The binder covered a mostly helical surface of an HTH TetR-type domain-containing protein from Moraxellaceae, where leucines lie among polar and charged side chains. The starting design, a 63-residue minibinder, met this surface mainly through its first and third helices.

Target sequence: MTIKKRHVLETALFLFHQEGFSNVGVDRIIAESKIAKMTFYKNFPSKIQLIEACLREESLQIQAAIHEKLARCQTHEPLEKLKAIYNWHHALIHSEGFNGDLFHKAASTFLQQDSEVFAIIDQHKTWQFKLIKAQLLQLQIRQPDTLASLLVNLLDGMLCNAKHDLISSGGVDHDLWQLFEHCLIQQKISLSA

Starting binder sequence: MFTEKEQKEQLRQVAEILLPYFDEPTAKKIREKFEKANLQEKKILIAQLASKFIQKIKKKKKQ

Predicted starting complex, target first:
């Protein structure tokens, strides 16, 4: 990727995170990135292709950040890795300037499930599911797919509910790790006889 | 790669893990509401169930 293409991509990512996809036009991205209009269209023939590139980049950045956090774990225990995945998302929603998950914004903006946008979203969710399931398979539990789905959906709900409605009305921050851990303990196959 | 149908089924299975921690009349009402809900509403219902579950756990620890 060229330096100019990356600069446009990063400018667009920032603006889309701040204001969503509908409120940010191509002309504004060109102005903020300070590139020629012709150069923009050579790199991104349309707004939708720019959005697709932004979602792919966001997915890669999230994957890199989570893998870096996993590499810093003190043990190699699956539970520690699962908690690290949870803690990364928990820190994200409490970070200054967090204004909603980019994939959730895309899903709300684009209603056609057969689009490339939805394919990118599905690939990201599948990566997340597989990462979590890989840890659960090491824990000898009854329903690893169901627990992986539980954690993915708790994280997704946490990111979605970081909007105004549930955070302000939730009362309990919903220490969703405690819920997940409780379900995990109930799912363990007892081998300690 | 999960279709909307597959995601709804995954959420249904998650709900069934959580529902045994509620009494039968409450669980029946939640299950009925969950069946009628669209995908986004199902996600919200799971978050609400999770919140109620955590409240029950915290009350138990204080006793």
């Amino acid at each position: 990727m060229t330096i100019k293409k990356r600069h446009v991509l990063e400018t667009a990512l920032f603006l889309f995170h701040q204001e969503g996809f509908s409120n940010v036009g191509v002309d504004r991205i060109i102005a903020e990135s300070k590139i020629a209009k012709m150069t923009f269209y050579k790199n991104f023939p349309s707004k939708i292709q720019l959005i697709e590139a932004c979602l792919r980049e966001e997915s890669l950045q999230i994957q890199a950040a989570i893998h870096e956090k996993l590499a810093r774990c003190q043990t190699h225990e699956p539970l520690e890795k699962l908690k690290a995945i949870y803690n990364w998302h928990h820190a994200l929603i409490h970070s200054e300037g967090f204004n909603g998950d980019l994939f959730h914004k895309a899903a709300s903006t684009f209603l056609q499930q057969d689009s490339e946008v939805f394919a990118i979203i599905d690939q990201h969710k599948t990566w997340q599911f597989k990462l979590i399931k890989a840890q659960l398979l090491q824990l000898q539990i009854r329903q690893p797919d169901t627990l992986a789905s539980l954690l993915v959906n708790l994280l997704d709900g946490m990111l979605c509910n970081a909007k105004h409605d549930l955070i302000s009305s939730g009362g309990v921050d919903h220490d969703l790790w405690q819920l997940f851990e409780h379900c995990l303990i109930q799912q363990k196959i007892s081998l300690s006889a | 790669m999960f279709t909307e149908k597959e995601q709804k089924e995954q959420l249904r299975q998650v709900a069934e893990i959580l529902l045994p921690y509620f009494d039968e009349p409450t669980a029946k009402k939640i299950r009925e509401k969950f069946e009628k809900a669209n995908l986004q509403e199902k996600k919200i219902l799971i978050a609400q169930l999770a919140s109620k579950f955590i409240q029950k756990i915290k009350k138990k620890k204080k006793q």

All structures and outcomes here were computed, so each change in binding is a prediction rather than a measurement.

## Variant 1: I57→E

Changing the binder's I57→E, in helix 3, was predicted to leave the stability of the complex about the same. Neither the isoleucine nor the glutamate held a steady contact with the target, which may explain why a charge was tolerated, although the pose shifted. The starting design remained the best so far.

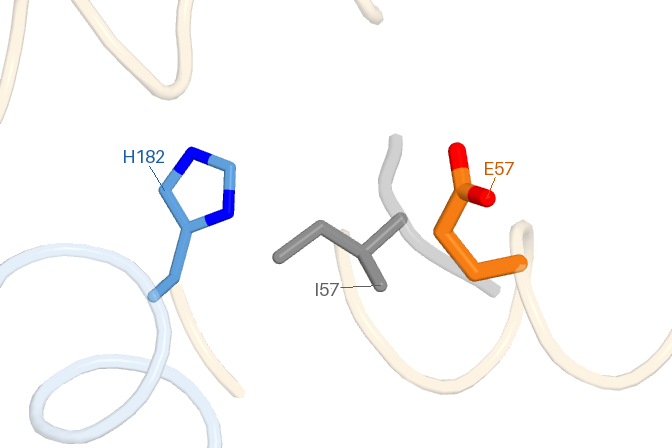
I57→E near target H182, with the old side chain in gray, the new one in orange and the target's residues in blue. Here and below, any dashes link polar atoms that lie close in one sampled model; the text follows the consensus of the predictions, so the two can differ.

## Variant 2: L18→Y

In helix 1, L18→Y was predicted to destabilize the complex. The leucine had packed against target L179, whereas the tyrosine variant could not be placed with confidence. A bulky ring with a hydroxyl may have been a poor fit for this nonpolar spot. L18 was retained.

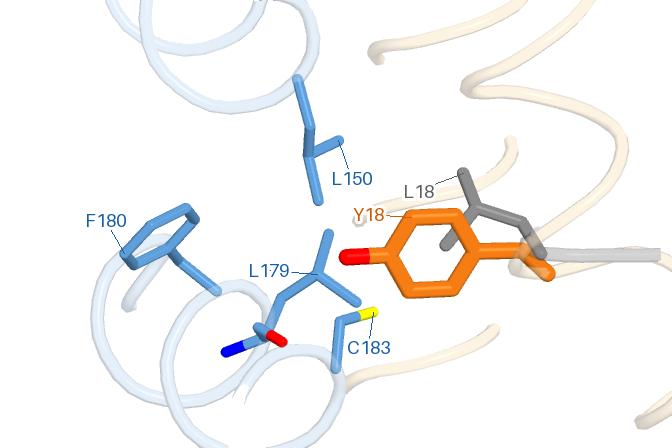
L18→Y laid onto the earlier design's pose, with target L150, L179, F180 and C183.

## Variant 3: L18→K

L18→K was also predicted to destabilize the complex, and its binding mode was likewise uncertain. Lysine is flexible but would have brought a charge to the place where leucine met target L179. Together, the two substitutions suggested a need for a nonpolar side chain of moderate size, and the leucine stayed.

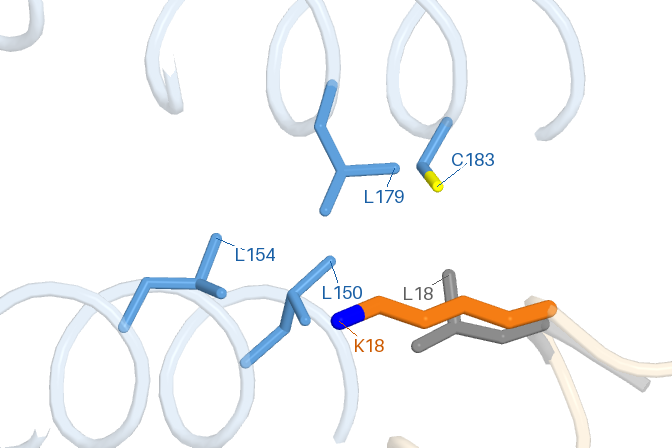
L18→K superimposed on the earlier design's pose, beside target L150, L154, L179 and C183.

## Variant 4: I54→V

Shortening I54→V in helix 3 made no appreciable difference to predicted stability. Isoleucine had touched target V172, L176 and L179, while valine reached only L176. The lost contacts apparently contributed little as isoleucine made them. The change was not kept.

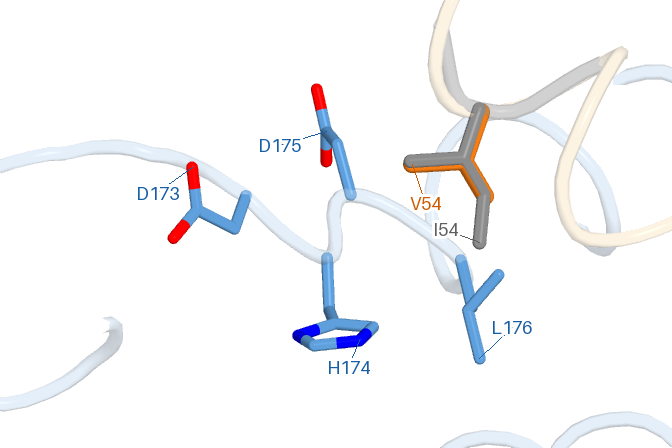
I54→V with the old binder laid onto the new pose, showing target D173, H174, D175 and L176.

## Variant 5: I54→L

I54→L was predicted to stabilize the complex greatly. Leucine preserved the packing on target L176 and L179 and touched D175 in place of V172, while binder K58 gained a salt bridge to D175. Leucine branches farther from the backbone than isoleucine or valine and suits a helix better, so shape probably mattered more than size. This became the best design so far.

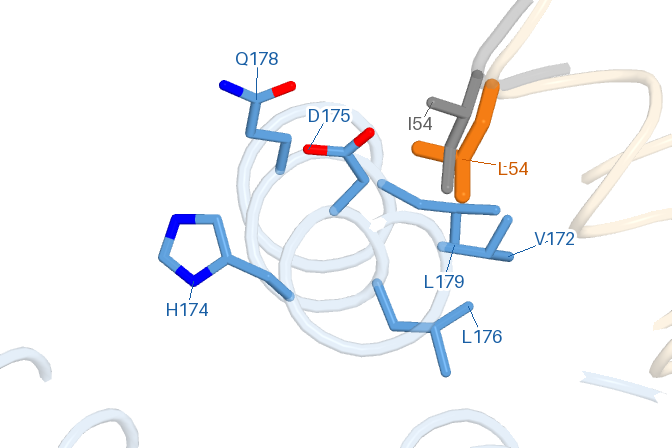
I54→L among target V172, H174, D175, L176, Q178 and L179.

## Variant 6: A47→Y and I57→L

Made together in helix 3, A47→Y and I57→L were predicted to stabilize the complex by a further large margin. Alanine had made no lasting contact, but tyrosine lay against target G157, M158, N161, D165 and L176 and formed a hydrogen bond to D165. Glycine's lack of a side chain plausibly left room for the ring. Binder I57 had by now been touching target H182, a contact that L57 lacked in this model.

Nearby, binder L54 exchanged target D175 and L179 for H174, and binder K58 traded its salt bridge for a hydrogen bond to the backbone of target D173. The tyrosine offered the likelier explanation for the gain, but neither change was tested alone. Both were carried forward.

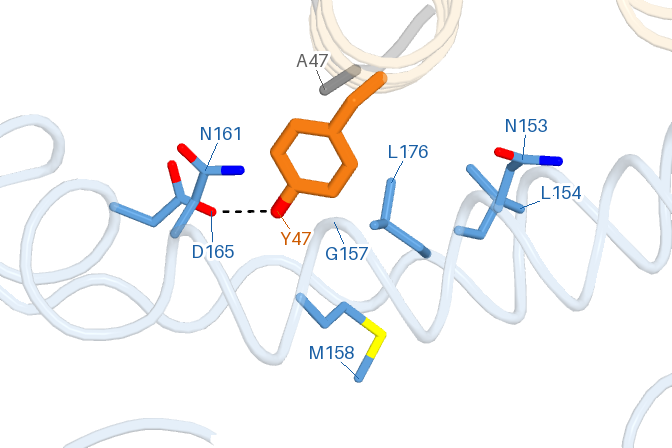
A47→Y with target N153, L154, G157, M158, N161, D165 and L176.

## Variant 7: Q13→F

A large destabilization of the complex was predicted for Q13→F in helix 1. Glutamine had both packed against target T146 and hydrogen-bonded to it, and with phenylalanine no reliable pose emerged. The ring could not supply that bond and may have been too bulky or too nonpolar for the site. Q13 was retained.

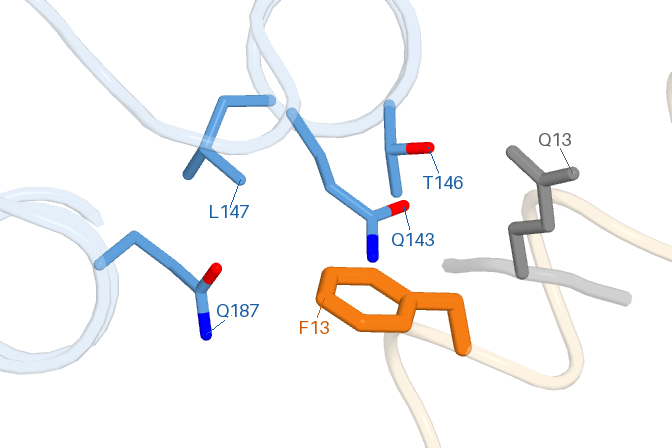
Q13→F near target Q143, T146, L147 and Q187.

## Variant 8: Q13→N

With Q13→N, predicted stability was essentially unchanged. The shorter amide still rested on target T146 but lost the hydrogen bond. Elsewhere, binder A50 and L54 picked up target L179, while the contacts with H174 and D173 disappeared. The bond to T146 therefore seemed dispensable, making its loss an unlikely sole explanation for the phenylalanine result. The change was not adopted.

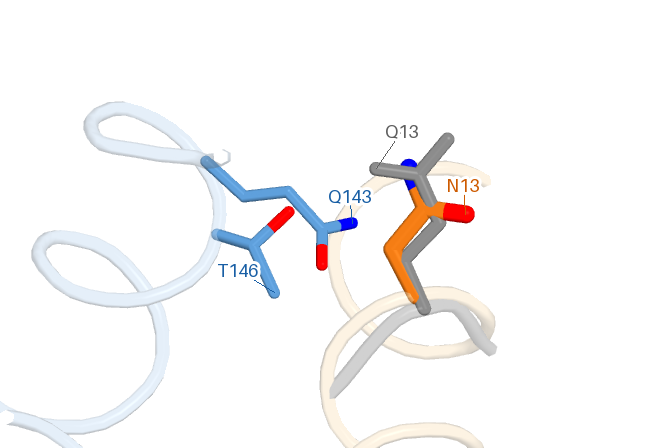
Q13→N beside target Q143 and T146.

## Variant 9: K58→E

The charge reversal K58→E, in helix 3, was predicted neither to stabilize nor to destabilize the complex appreciably. Lysine's hydrogen bond to the backbone of target D173 vanished, and glutamate found no regular partner. That bond was probably worth little, as is common where water competes for polar groups. K58 stayed.

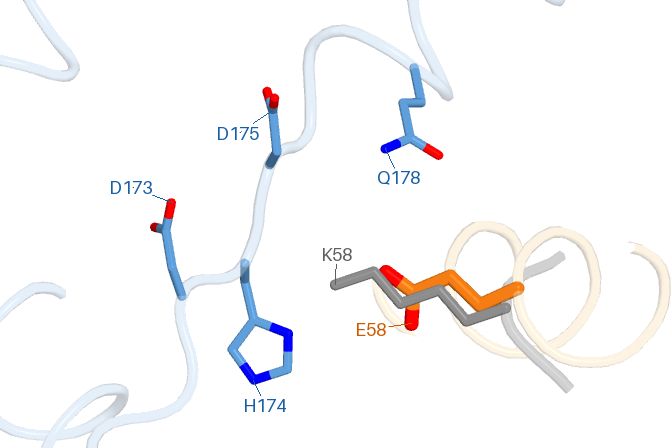
K58→E near target D173, H174, D175 and Q178.

## Variant 10: L11→I and Y21→F

The helix 1 pair L11→I and Y21→F was predicted to destabilize the complex. Leucine had only grazed target S149 and N153, and isoleucine brushed N153 alone. Tyrosine had packed on target H182 and hydrogen-bonded to it, whereas phenylalanine held neither interaction. Binder A50 gained target L179, and the H174 and D173 contacts were lost. The missing hydroxyl was a plausible cause, but a cost from isoleucine could not be excluded. Both changes were dropped.

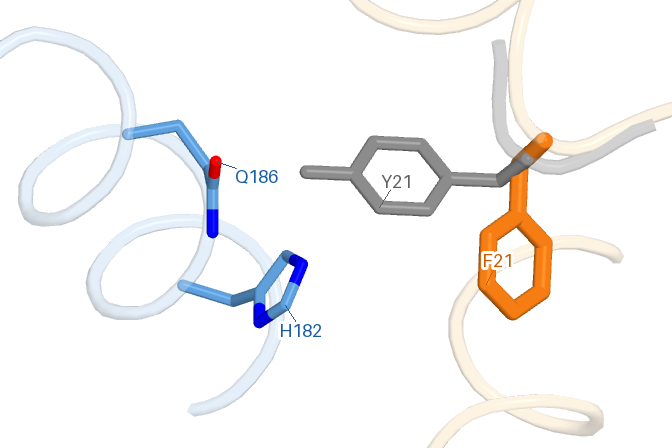
Y21→F with target H182 and Q186.

## Variant 11: V14→A

Trimming V14→A in helix 1 was predicted to destabilize the complex. Valine had nestled against target T146, S149 and L150, but alanine reached only L150, probably leaving the site underfilled. Other contacts rearranged: binder Q13 gained a hydrogen bond to target Q143, for example, while binder F53 lost target H182. V14 was kept.

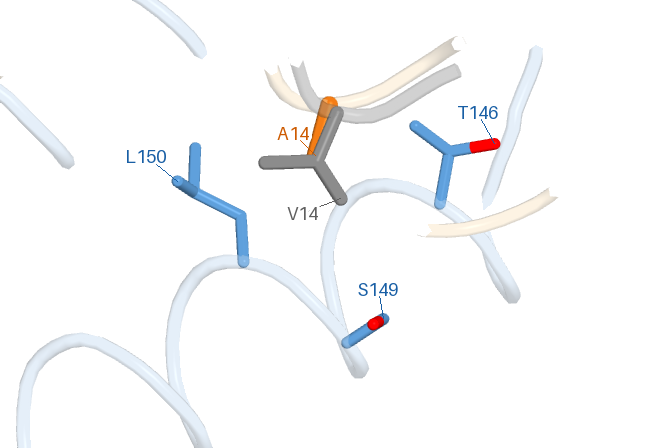
V14→A against target T146, S149 and L150.

## Variant 12: F53→A

F53→A, in helix 3, was predicted to stabilize the complex. Phenylalanine had covered target L179 and H182, and alanine retained only L179. However, binder Y21 now reached target L179 and C183, and binder L54 regained L179, although K58 lost its backbone hydrogen bond. Removing the ring may have let its neighbors settle closer to the target. This became the best design so far.

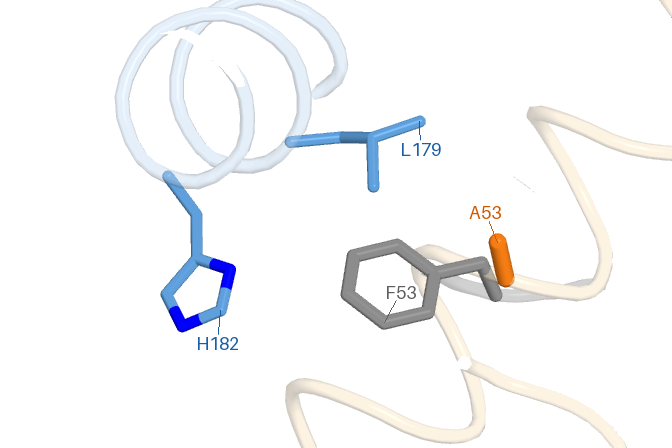
F53→A beside target L179 and H182.

## Variant 13: L11→I and Y47→A

Combining L11→I with the reversion Y47→A was predicted to destabilize the complex. Position 11 again barely met the target. Alanine at 47 gave up the packing on target G157, M158, N161 and L176, along with the hydrogen bond to D165. This was consistent with an important role for tyrosine, though L11→I appeared in both destabilizing pairs and was never tested alone. Neither change was kept.

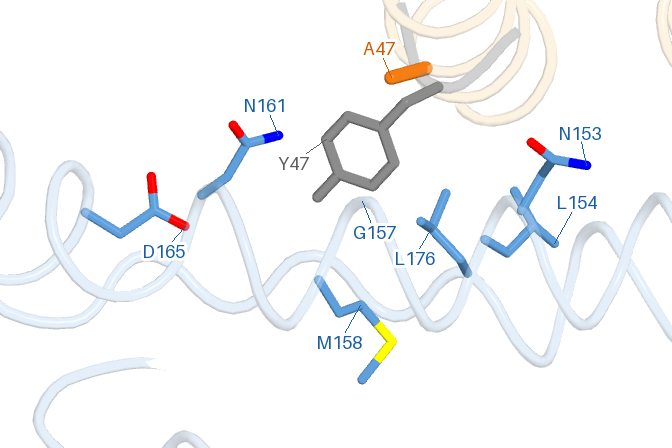
Y47→A with target N153, L154, G157, M158, N161, D165 and L176.

## Variant 14: L11→M

Predicted stability held about level with L11→M. Methionine packed on target N153, where leucine had made only glancing contact with S149 and N153. A nonpolar chain probably had little to gain against this polar patch, and L11 remained.

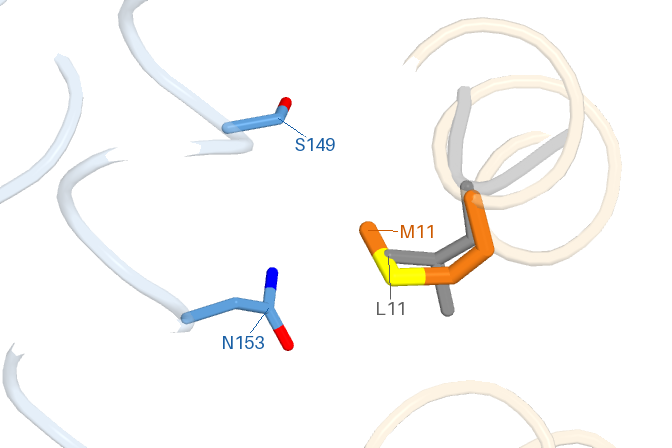
L11→M near target S149 and N153.

## Variant 15: L11→K and L18→E

Together, L11→K and L18→E were predicted to destabilize the complex severely. Binder L11 had been marginal to the interface and L18 had by now been resting on target L150, but the variant yielded no trustworthy pose. Burying a glutamate against leucine would be costly, in keeping with the earlier L18→K result, although the lysine at 11 may also have contributed. Both were discarded.

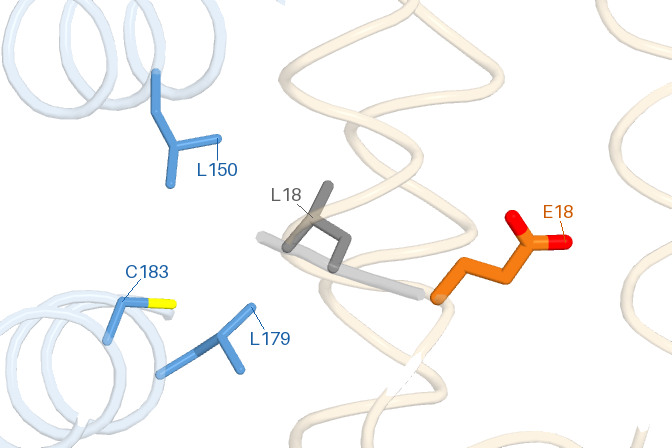
L18→E with target L150, L179 and C183.

## The final design and what the target favors

The best design overall was variant 12, carrying A47→Y, F53→A, I54→L and I57→L. It was predicted to form a far more stable complex than the starting design, and its interface was modelled with confidence.

Final binder sequence: MFTEKEQKEQLRQVAEILLPYFDEPTAKKIREKFEKANLQEKKILIYQLASKALQKLKKKKKQ

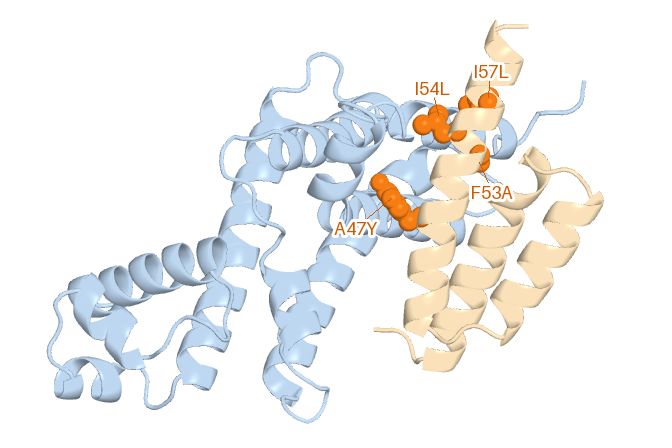
The final complex, with the target in pale blue, the binder in pale orange and the side chains that differ from the start as orange spheres.

On helix 3, the predictions favored leucine at binder position 54, against target L176 and L179, and a small residue at 53. They also favored tyrosine at 47, lying over target G157 and M158 and bonding to D165, although that evidence came from paired changes. Binder L57 touched target H182 in the final model, but its own contribution was unresolved.

On helix 1, they favored valine at 14 and leucine at 18 around target L150, probably with tyrosine at 21 to bond to H182. Either amide served at 13, beside target T146. Binder F2 and I17 also made contacts but were never varied, while methionine at 11 and glutamate at 58 made little difference.

The predictions argued against charge or a bulky ring at 18, phenylalanine at 13 or 53, and alanine at 14. Overall, they favored side chains shaped to fit the target's leucine-rich surface over simply adding bulk.